# Interface mutations in a minibinder against a DUF3168 protein

The target is a DUF3168 domain-containing protein from Actinomycetes.

Target sequence: MNPIKKAAERLHQALVPVKGVRVYPDIGPDVSPPAAVIGPPALTWEGLPGCGGEPTSGRFGVWVVVDDDDRSVSRLIELVPPVAAALDAVDDAVVVRADPTTYPGSSKDLPAYQIQVDMALGG

Starting binder sequence: QDLGVSRRALDKIARRLDRGELDAESKTFRFFSRRIQENLAGNNSPEAQEQRRRFAELRAQAEARAEARRRQ

A model of the two together, with the target as the first chain:
């Protein structure tokens, strides 16, 4: 199996038990907030012996997305910590930071946080 | 520098070493080692010094396991 797909699947499975969010394994406009969306990783080649030009780590973005209303920030503040904790519990991963942003929804941009998760690949 | 990232990386290395799942040649160990070193670089706080000491101990364990495995 592709090690990038394996890593993404581990993140997906870690998020399944998180209450209050619907988990999406790919970026797409049809999300039902509150949602956690796993994006594609930034890939790094660190020159490890025997790697043969394959990437050795990936930095995934995971968006926590909510409806755009007067409670959006409050909801994000409540949802980001448990989502980040679930991602950080993955053995080959570490959560680096979470930044406020917007997520492109089907009709408008939605309030969000992007959580950055660094993962070892191929381990 | 956020010492939480390196602290959690050290915890993960320690747990996996205890479970016999890592040694110094493991891709995961090398990955976390780089993250730890980068997070600690230039930080001389008491917590950073403690993390360096802990990392040295874990690295020594990981290296010993890699050497033992090469002999078998």
């Amino acid at each position: 199996m592709n090690p990038i797909k394996k890593a993404a699947e581990r993140l997906h499975q870690a998020l399944v038990p998180v209450k209050g969010v619907r988990v999406y394994p790919d970026i797409g406009p049809d999300v039902s907030p509150p949602a956690a969306v796993i994006g594609p990783p930034a890939l790094t080649w660190e020159g490890l012996p025997g790697c043969g030009g394959e990437p050795t780590s990936g930095r995934f973005g995971v968006w926590v997305v909510v409806d755009d209303d007067d409670r959006s920030v409050s909801r994000l503040i409540e949802l980001v910590p448990p989502v980040a904790a679930a991602l950080d519990a993955v053995d080959d991963a570490v959560v680096v930071r979470a930044d406020p942003t917007t997520y492109p929804g089907s009709s408008k941009d939605l309030p969000a946080y992007q959580i950055q998760v660094d993962m070892a690949l191929g381990g | 520098q956020d010492l939480g990232v390196s602290r959690r990386a050290l915890d993960k290395i320690a747990r996996r070493l205890d479970r016999g799942e890592l040694d110094a040649e493991s891709k995961t160990f090398r990955f976390f080692s780089r993250r730890i070193q980068e997070n600690l670089a230039g930080n001389n706080s008491p917590e950073a010094q403690e993390q360096r000491r802990r990392f040295a101990e874990l690295r020594a364990q990981a290296e010993a396991r890699a050497e033992a495995r090469r002999r078998q």

All structures and binding effects described here are inferred by computation, not observed in experiments.

## The binder's first two helices

Step 1 combines the binder mutations Asp2→Trp, Arg8→Phe and Arg35→Glu, and the variant greatly underperforms its parent, the starting design, in silico. In the parent, Arg8 in helix 1 forms a salt bridge with target Asp88 and a hydrogen bond to the backbone of target Val95. Arg35 in helix 2 pairs with target Asp118, while loop residue Asp2 has no stable partner. The variant cannot be placed reliably, plausibly because neither salt bridge can form.

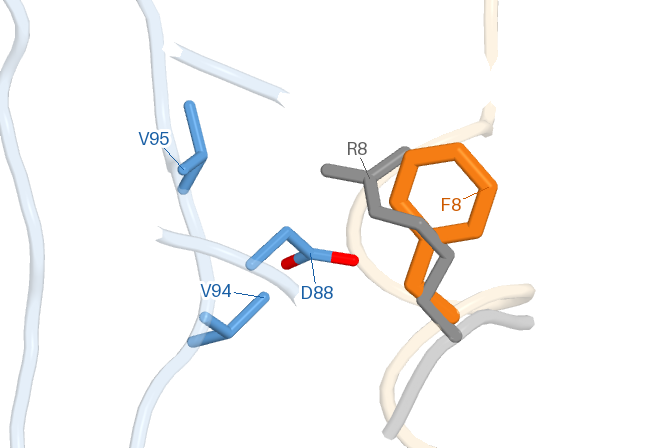
Arg8→Phe near target Asp88 and Val95, with the old side chain gray, the new one orange and target residues blue. These views use one predicted model apiece and draw its polar contacts as dashes; some don't hold up in repeat predictions, and the text doesn't count them.

In step 2, Lys12→Met, Arg30→Ile and Arg34→Tyr together underperform the parent. Lys12 in helix 1 donates hydrogen bonds to the target backbone at Asp88, Val90 and Ala93, which methionine cannot do. In helix 2, Arg30 rests against target Leu48 and Arg34 pairs with target Glu46. The variant's binding mode is uncertain, and the loss cannot be assigned to one mutation.

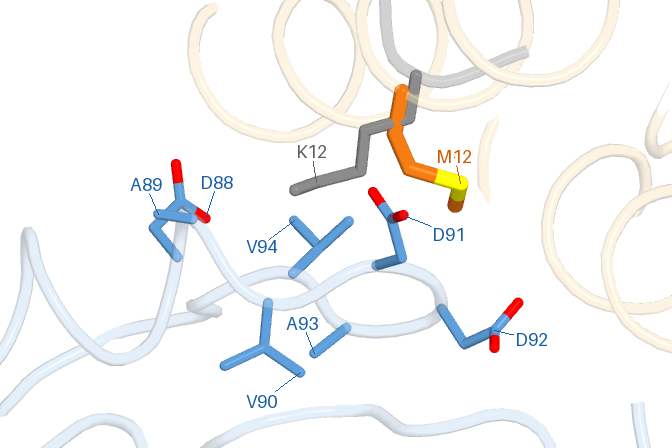
Lys12→Met beside the target segment from Asp88 to Val94.

Lys27→Tyr, in step 3, also underperforms. The parent's lysine, in helix 2, only grazes target Leu121 and Gly122, yet the variant has no dependable placement. A bulky ring may fit poorly beside this loop, but such light contacts do not explain the result.

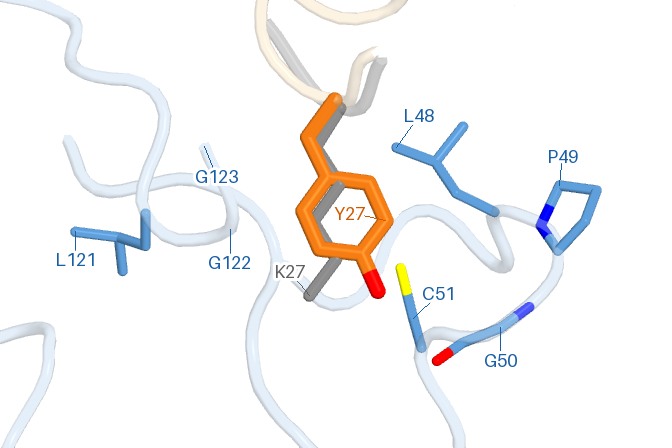
Lys27→Tyr near target Leu48, Pro49, Leu121 and Gly122.

## Along the target's strands and their flanking loops

Step 4 introduces Arg35→His, which performs on a par with the parent. The salt bridge to target Asp118 becomes a hydrogen bond, and the ring lies against target Val94 and Asp118. Binder Val5, Lys12 and Phe32 lose some packing around target Ala93 and Val94, so gains and losses may cancel.

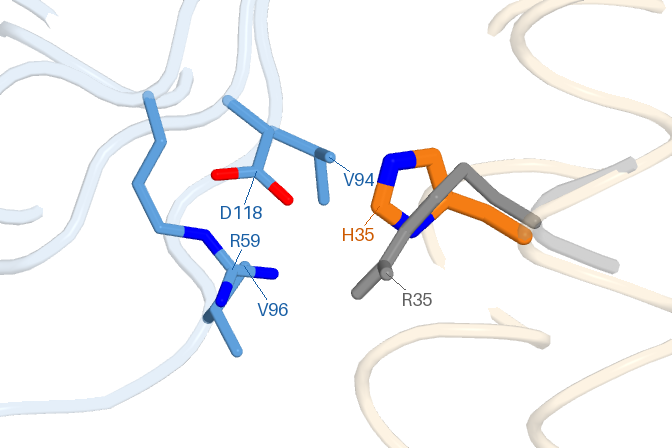
Arg35→His among target Arg59, Val94, Val96 and Asp118.

With Phe32→Leu in step 5, performance is essentially unchanged. The helix 2 phenylalanine covers target Asp92, Ala93 and Val94, whereas the smaller leucine just brushes target Asp91 and Val94. New salt bridges, from binder Arg16 to target Asp91 and binder Arg35 to target Glu46, may compensate.

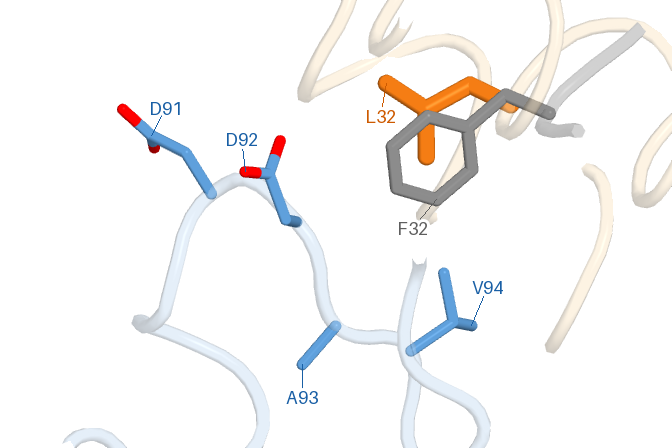
Phe32→Leu beside target residues Asp91 to Val94.

Step 6 brings in Arg8→Tyr, Thr28→Tyr and Arg30→Tyr, and underperforms by a wide margin. It replaces the side chains that pair with target Asp88, hydrogen-bond to target Asp92 and touch target Leu48, respectively, and no reliable complex emerges. As in step 1, losing binder Arg8 accompanies a large decline, though neither step isolates it.

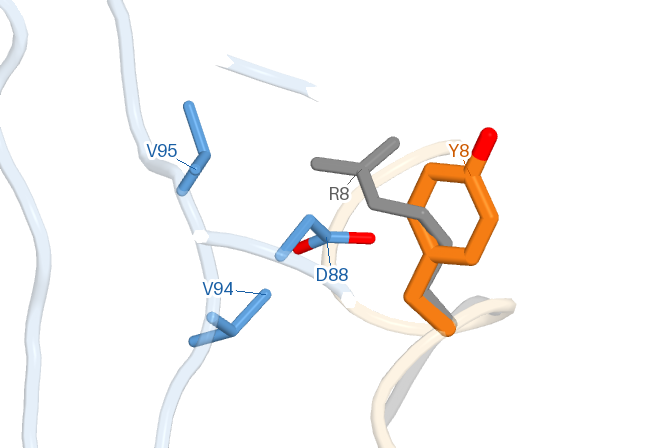
Arg8→Tyr, with the variant superposed on the parent's pose, near target Asp88, Val94 and Val95.

The Val5→Ile variant of step 7 roughly matches the parent. This helix 1 position shifts its contact from target Val94 to Val96, apparently an even trade between hydrophobic neighbours. The starting design remains the parent.

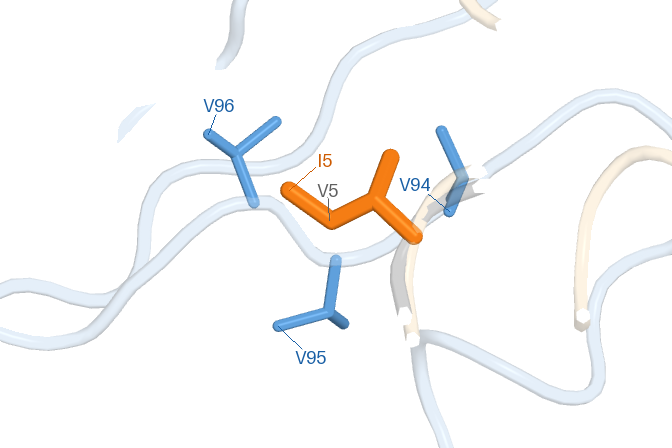
Val5→Ile next to target Val94, Val95 and Val96.

In step 8, Phe31→Leu outperforms the parent in silico and is carried forward. Both helix 2 side chains sit against target Ser57, Asp118, Met119 and Ala120. Binder Lys27 gains a hydrogen bond to the backbone of target Leu121, while binder Val5 and Lys12 lose packing with target Val94 and Ala93, respectively. Leucine may fit this site more comfortably than an aromatic ring, letting the helix settle differently.

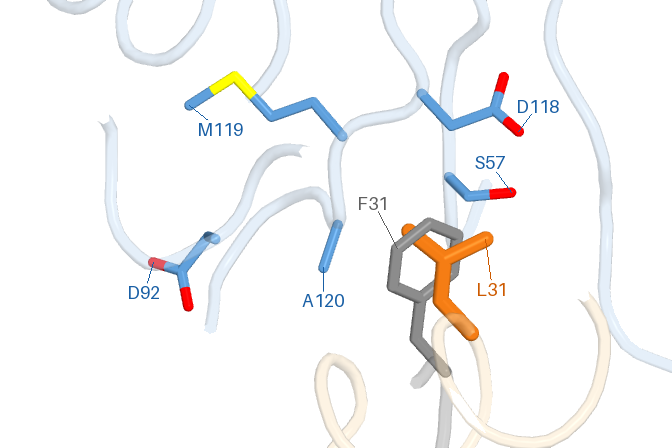
Phe31→Leu against target Ser57, Asp118, Met119 and Ala120.

Step 9 adds Arg35→Leu, which outperforms the Leu31 parent and is retained. Arginine pairs with target Asp118 but also lies near the positive charge of target Arg59. Leucine gives up the salt bridge, avoids that repulsion and nestles against target Val94 and Asp118. Since histidine brings no gain in the earlier parent, the benefit probably involves nonpolar packing as well as removal of charge.

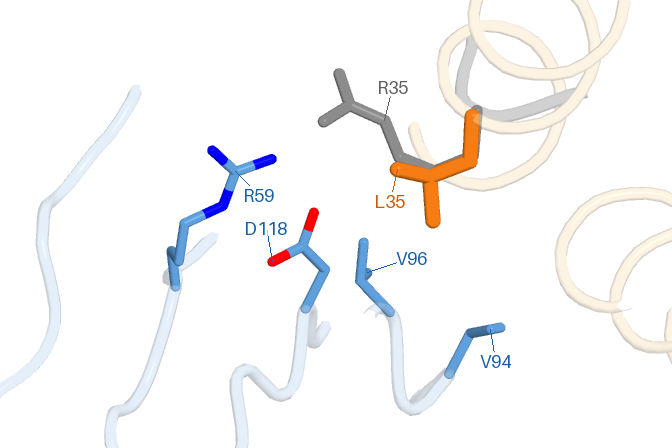
Arg35→Leu among target Arg59, Val94, Val96 and Asp118.

Ala9→Trp, Lys12→Arg and Arg30→Asn, combined in step 10, underperform severely. In the parent, Ala9 in helix 1 and Arg30 make only glancing contact with target Val94 and Glu46, respectively, while Lys12 bonds to the target backbone. The variant's position is unresolved. Tryptophan may crowd the strand, or arginine's broad tip may not fit where lysine's does, but these effects are not separated.

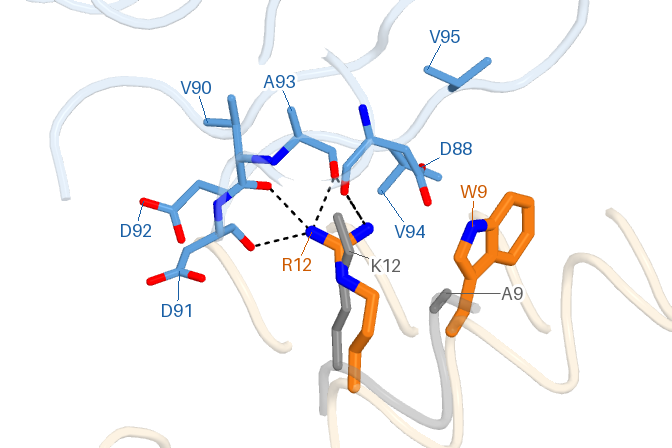
Lys12→Arg and Ala9→Trp near target Asp88, Val90, Ala93 and Val94.

## The far end of helix 2, and helix 3

Step 11 tests Asn39→Phe and finds little difference from the parent. The helix 2 asparagine has no persistent partner, whereas phenylalanine reaches target Val96. The pairing is chemically suitable, but an added hydrophobic contact need not improve predicted binding.

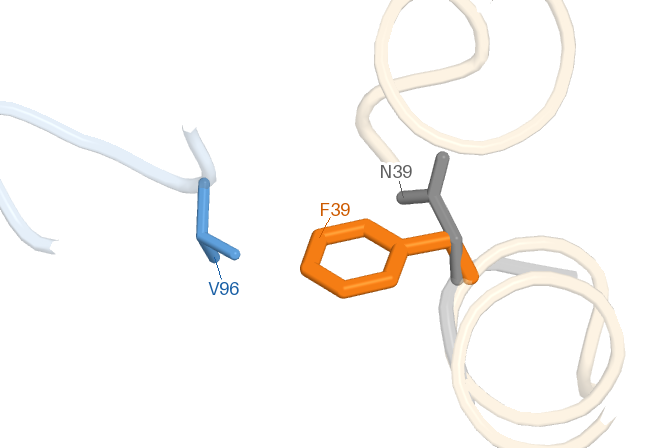
Asn39→Phe beside target Val96.

Leu35→Met comes out level with the parent in step 12. Methionine keeps the contacts with target Val94 and Asp118, and binder Thr28 adds packing against target Asp92. The site appears to accept either medium-sized nonpolar side chain, and leucine stays.

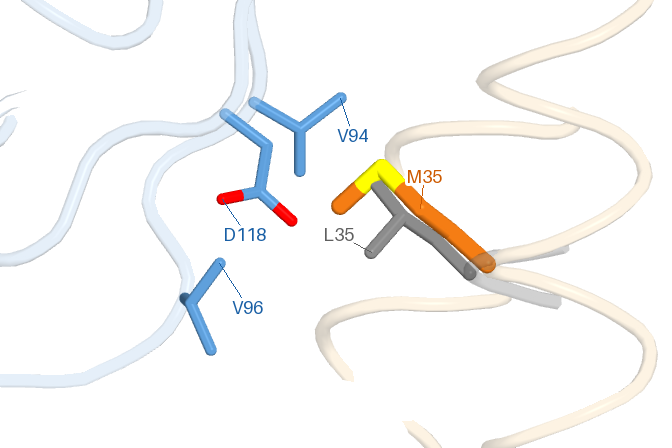
Leu35→Met near target Val94, Val96 and Asp118.

In step 13, Arg69→Asn neither outperforms nor underperforms the parent. Neither side chain at this helix 3 position engages the target consistently, which fits the neutral result.

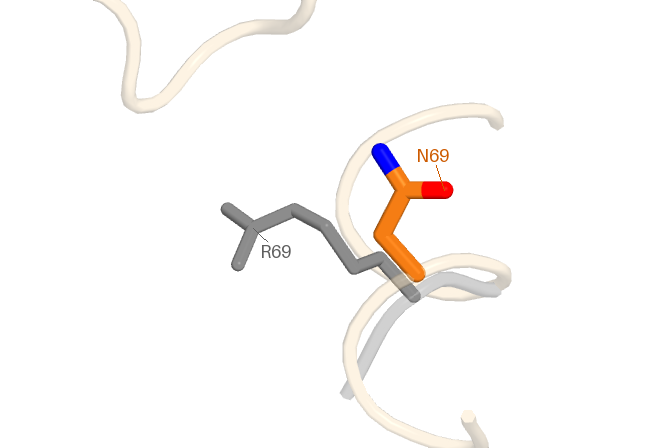
Arg69→Asn, with no target residue close enough to draw.

Gln37→Glu, in step 14, likewise leaves performance about the same. Although it lies in helix 2, this position has no lasting target contact before or after, so the added charge probably has little to act on.

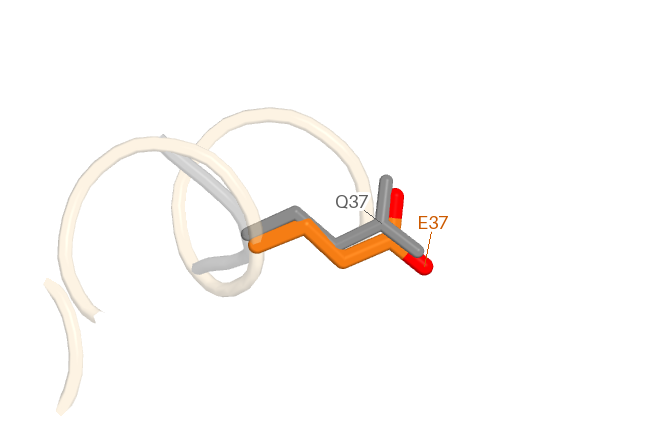
Gln37→Glu, with no target residue within drawing range.

## The target's loops and the Ser57 site

Step 15 combines Arg16→Gly, Lys27→Pro and Asn39→Phe; the variant outperforms the parent in silico and replaces it. Glycine in helix 1 gives up a salt bridge with target Asp92. Proline meets target Gly123 in place of lysine's contacts with target Thr56 and Leu121, and phenylalanine again reaches target Val96. Packing on target Val94 passes from binder Leu35 to Lys12, and binder Thr28 now leans against target Asp92. Asn39→Phe alone is neutral in step 11, so the gain presumably needs at least one of the other mutations, but their shares are unknown.

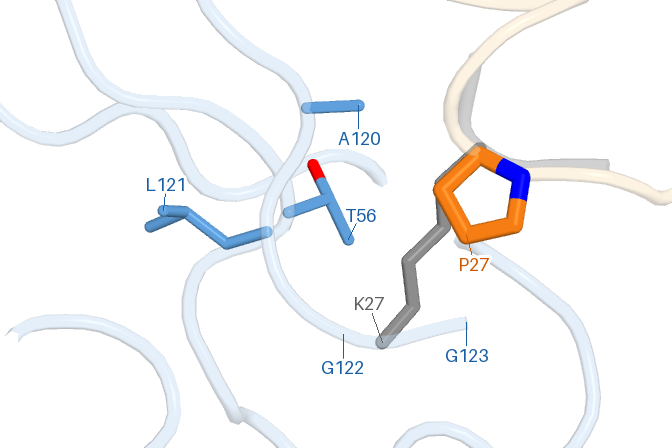
Lys27→Pro near target Thr56 and residues Ala120 to Gly123.

With Leu31→Tyr in step 16, the design greatly underperforms its new parent. Tyrosine keeps leucine's contacts with target Ser57, Asp118, Met119 and Ala120 and adds a hydrogen bond to Asp118. Contacts also appear elsewhere, including a salt bridge from binder Arg15 to target Asp91. However, binder Thr28 and Arg34 lose their hydrogen bonds to target Asp92 and Ser57, and binder Arg30 leaves target Leu48. Together with step 8, this suggests that an aromatic ring here disturbs the seating of helix 2.

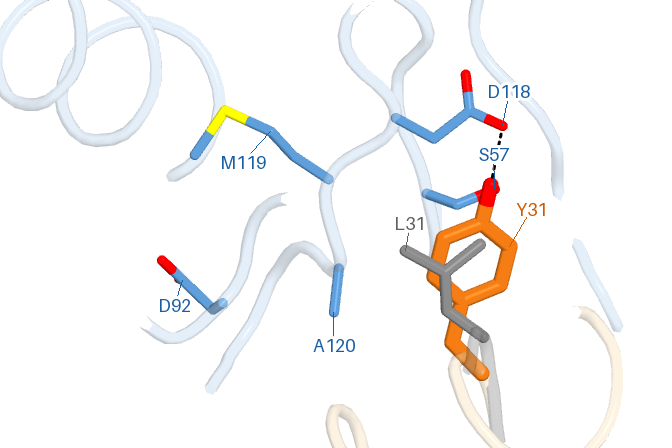
Leu31→Tyr among target Ser57, Asp92, Asp118, Met119 and Ala120.

Step 17, Lys12→Tyr, underperforms heavily and is not kept. Lysine lies against target Asp88 and Val94 while its ammonium group bonds to the target backbone at Asp88, Val90 and Ala93. Tyrosine cannot reproduce this arrangement, and the variant finds no well-defined binding mode. This single mutation suggests that a compact, positive donor is important where the target's helix turns into a loop, consistent with steps 2 and 10.

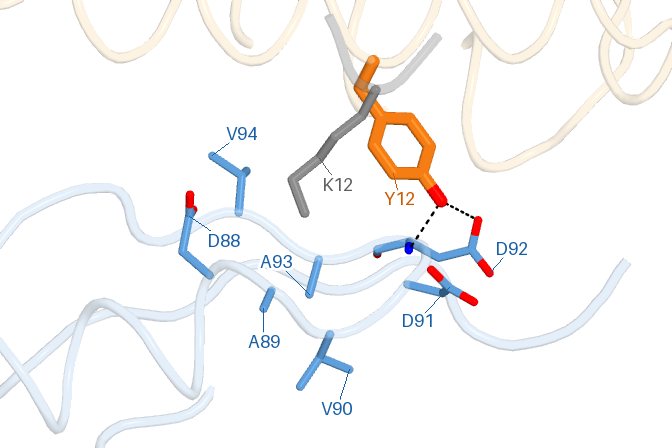
Lys12→Tyr beside the target segment from Asp88 to Val94.

## The interface as a whole

The best design is that of step 15, which far outperforms the start in silico and has a confidently predicted interface. It carries Arg16→Gly, Lys27→Pro, Phe31→Leu, Arg35→Leu and Asn39→Phe.

Final binder sequence: QDLGVSRRALDKIARGLDRGELDAESPTFRLFSRLIQEFLAGNNSPEAQEQRRRFAELRAQAEARAEARRRQ

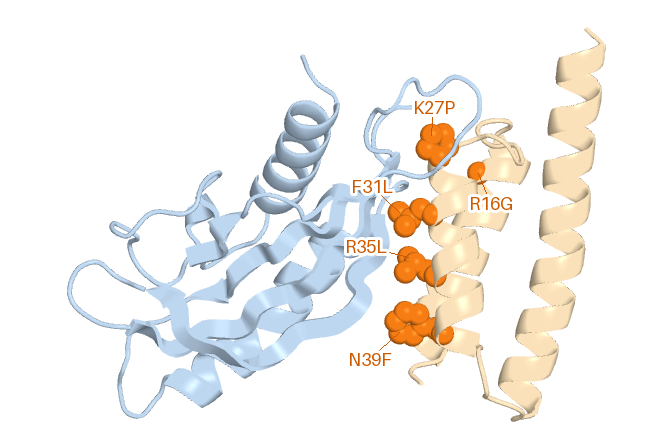
The final complex, with the target pale blue, the binder pale orange and side chains that differ from the start as orange spheres.

On binder helix 1, the predictions favor lysine at position 12 to engage the target backbone from Asp88 to Ala93. They also favor keeping Arg8 opposite target Asp88, although that evidence comes only from combined mutations.

On helix 2, they favor leucine at position 31 against target Ser57 and Asp118 to Ala120, and leucine or methionine at position 35 near target Asp118 and Arg59. Position 32 accepts phenylalanine or leucine. Around these, binder Thr28, Arg30 and Arg34 meet target Asp92, Leu48 and Glu46, respectively, though none is tested alone. Binder Gly16, Pro27 and Phe39 are supported as a set.

The predictions disfavor aromatic rings at position 31, tyrosine at position 27 and each tested replacement of Lys12. Overall, they favor a binder that offers this target positive hydrogen-bond donors around its Asp88 and moderately sized nonpolar side chains across its strands.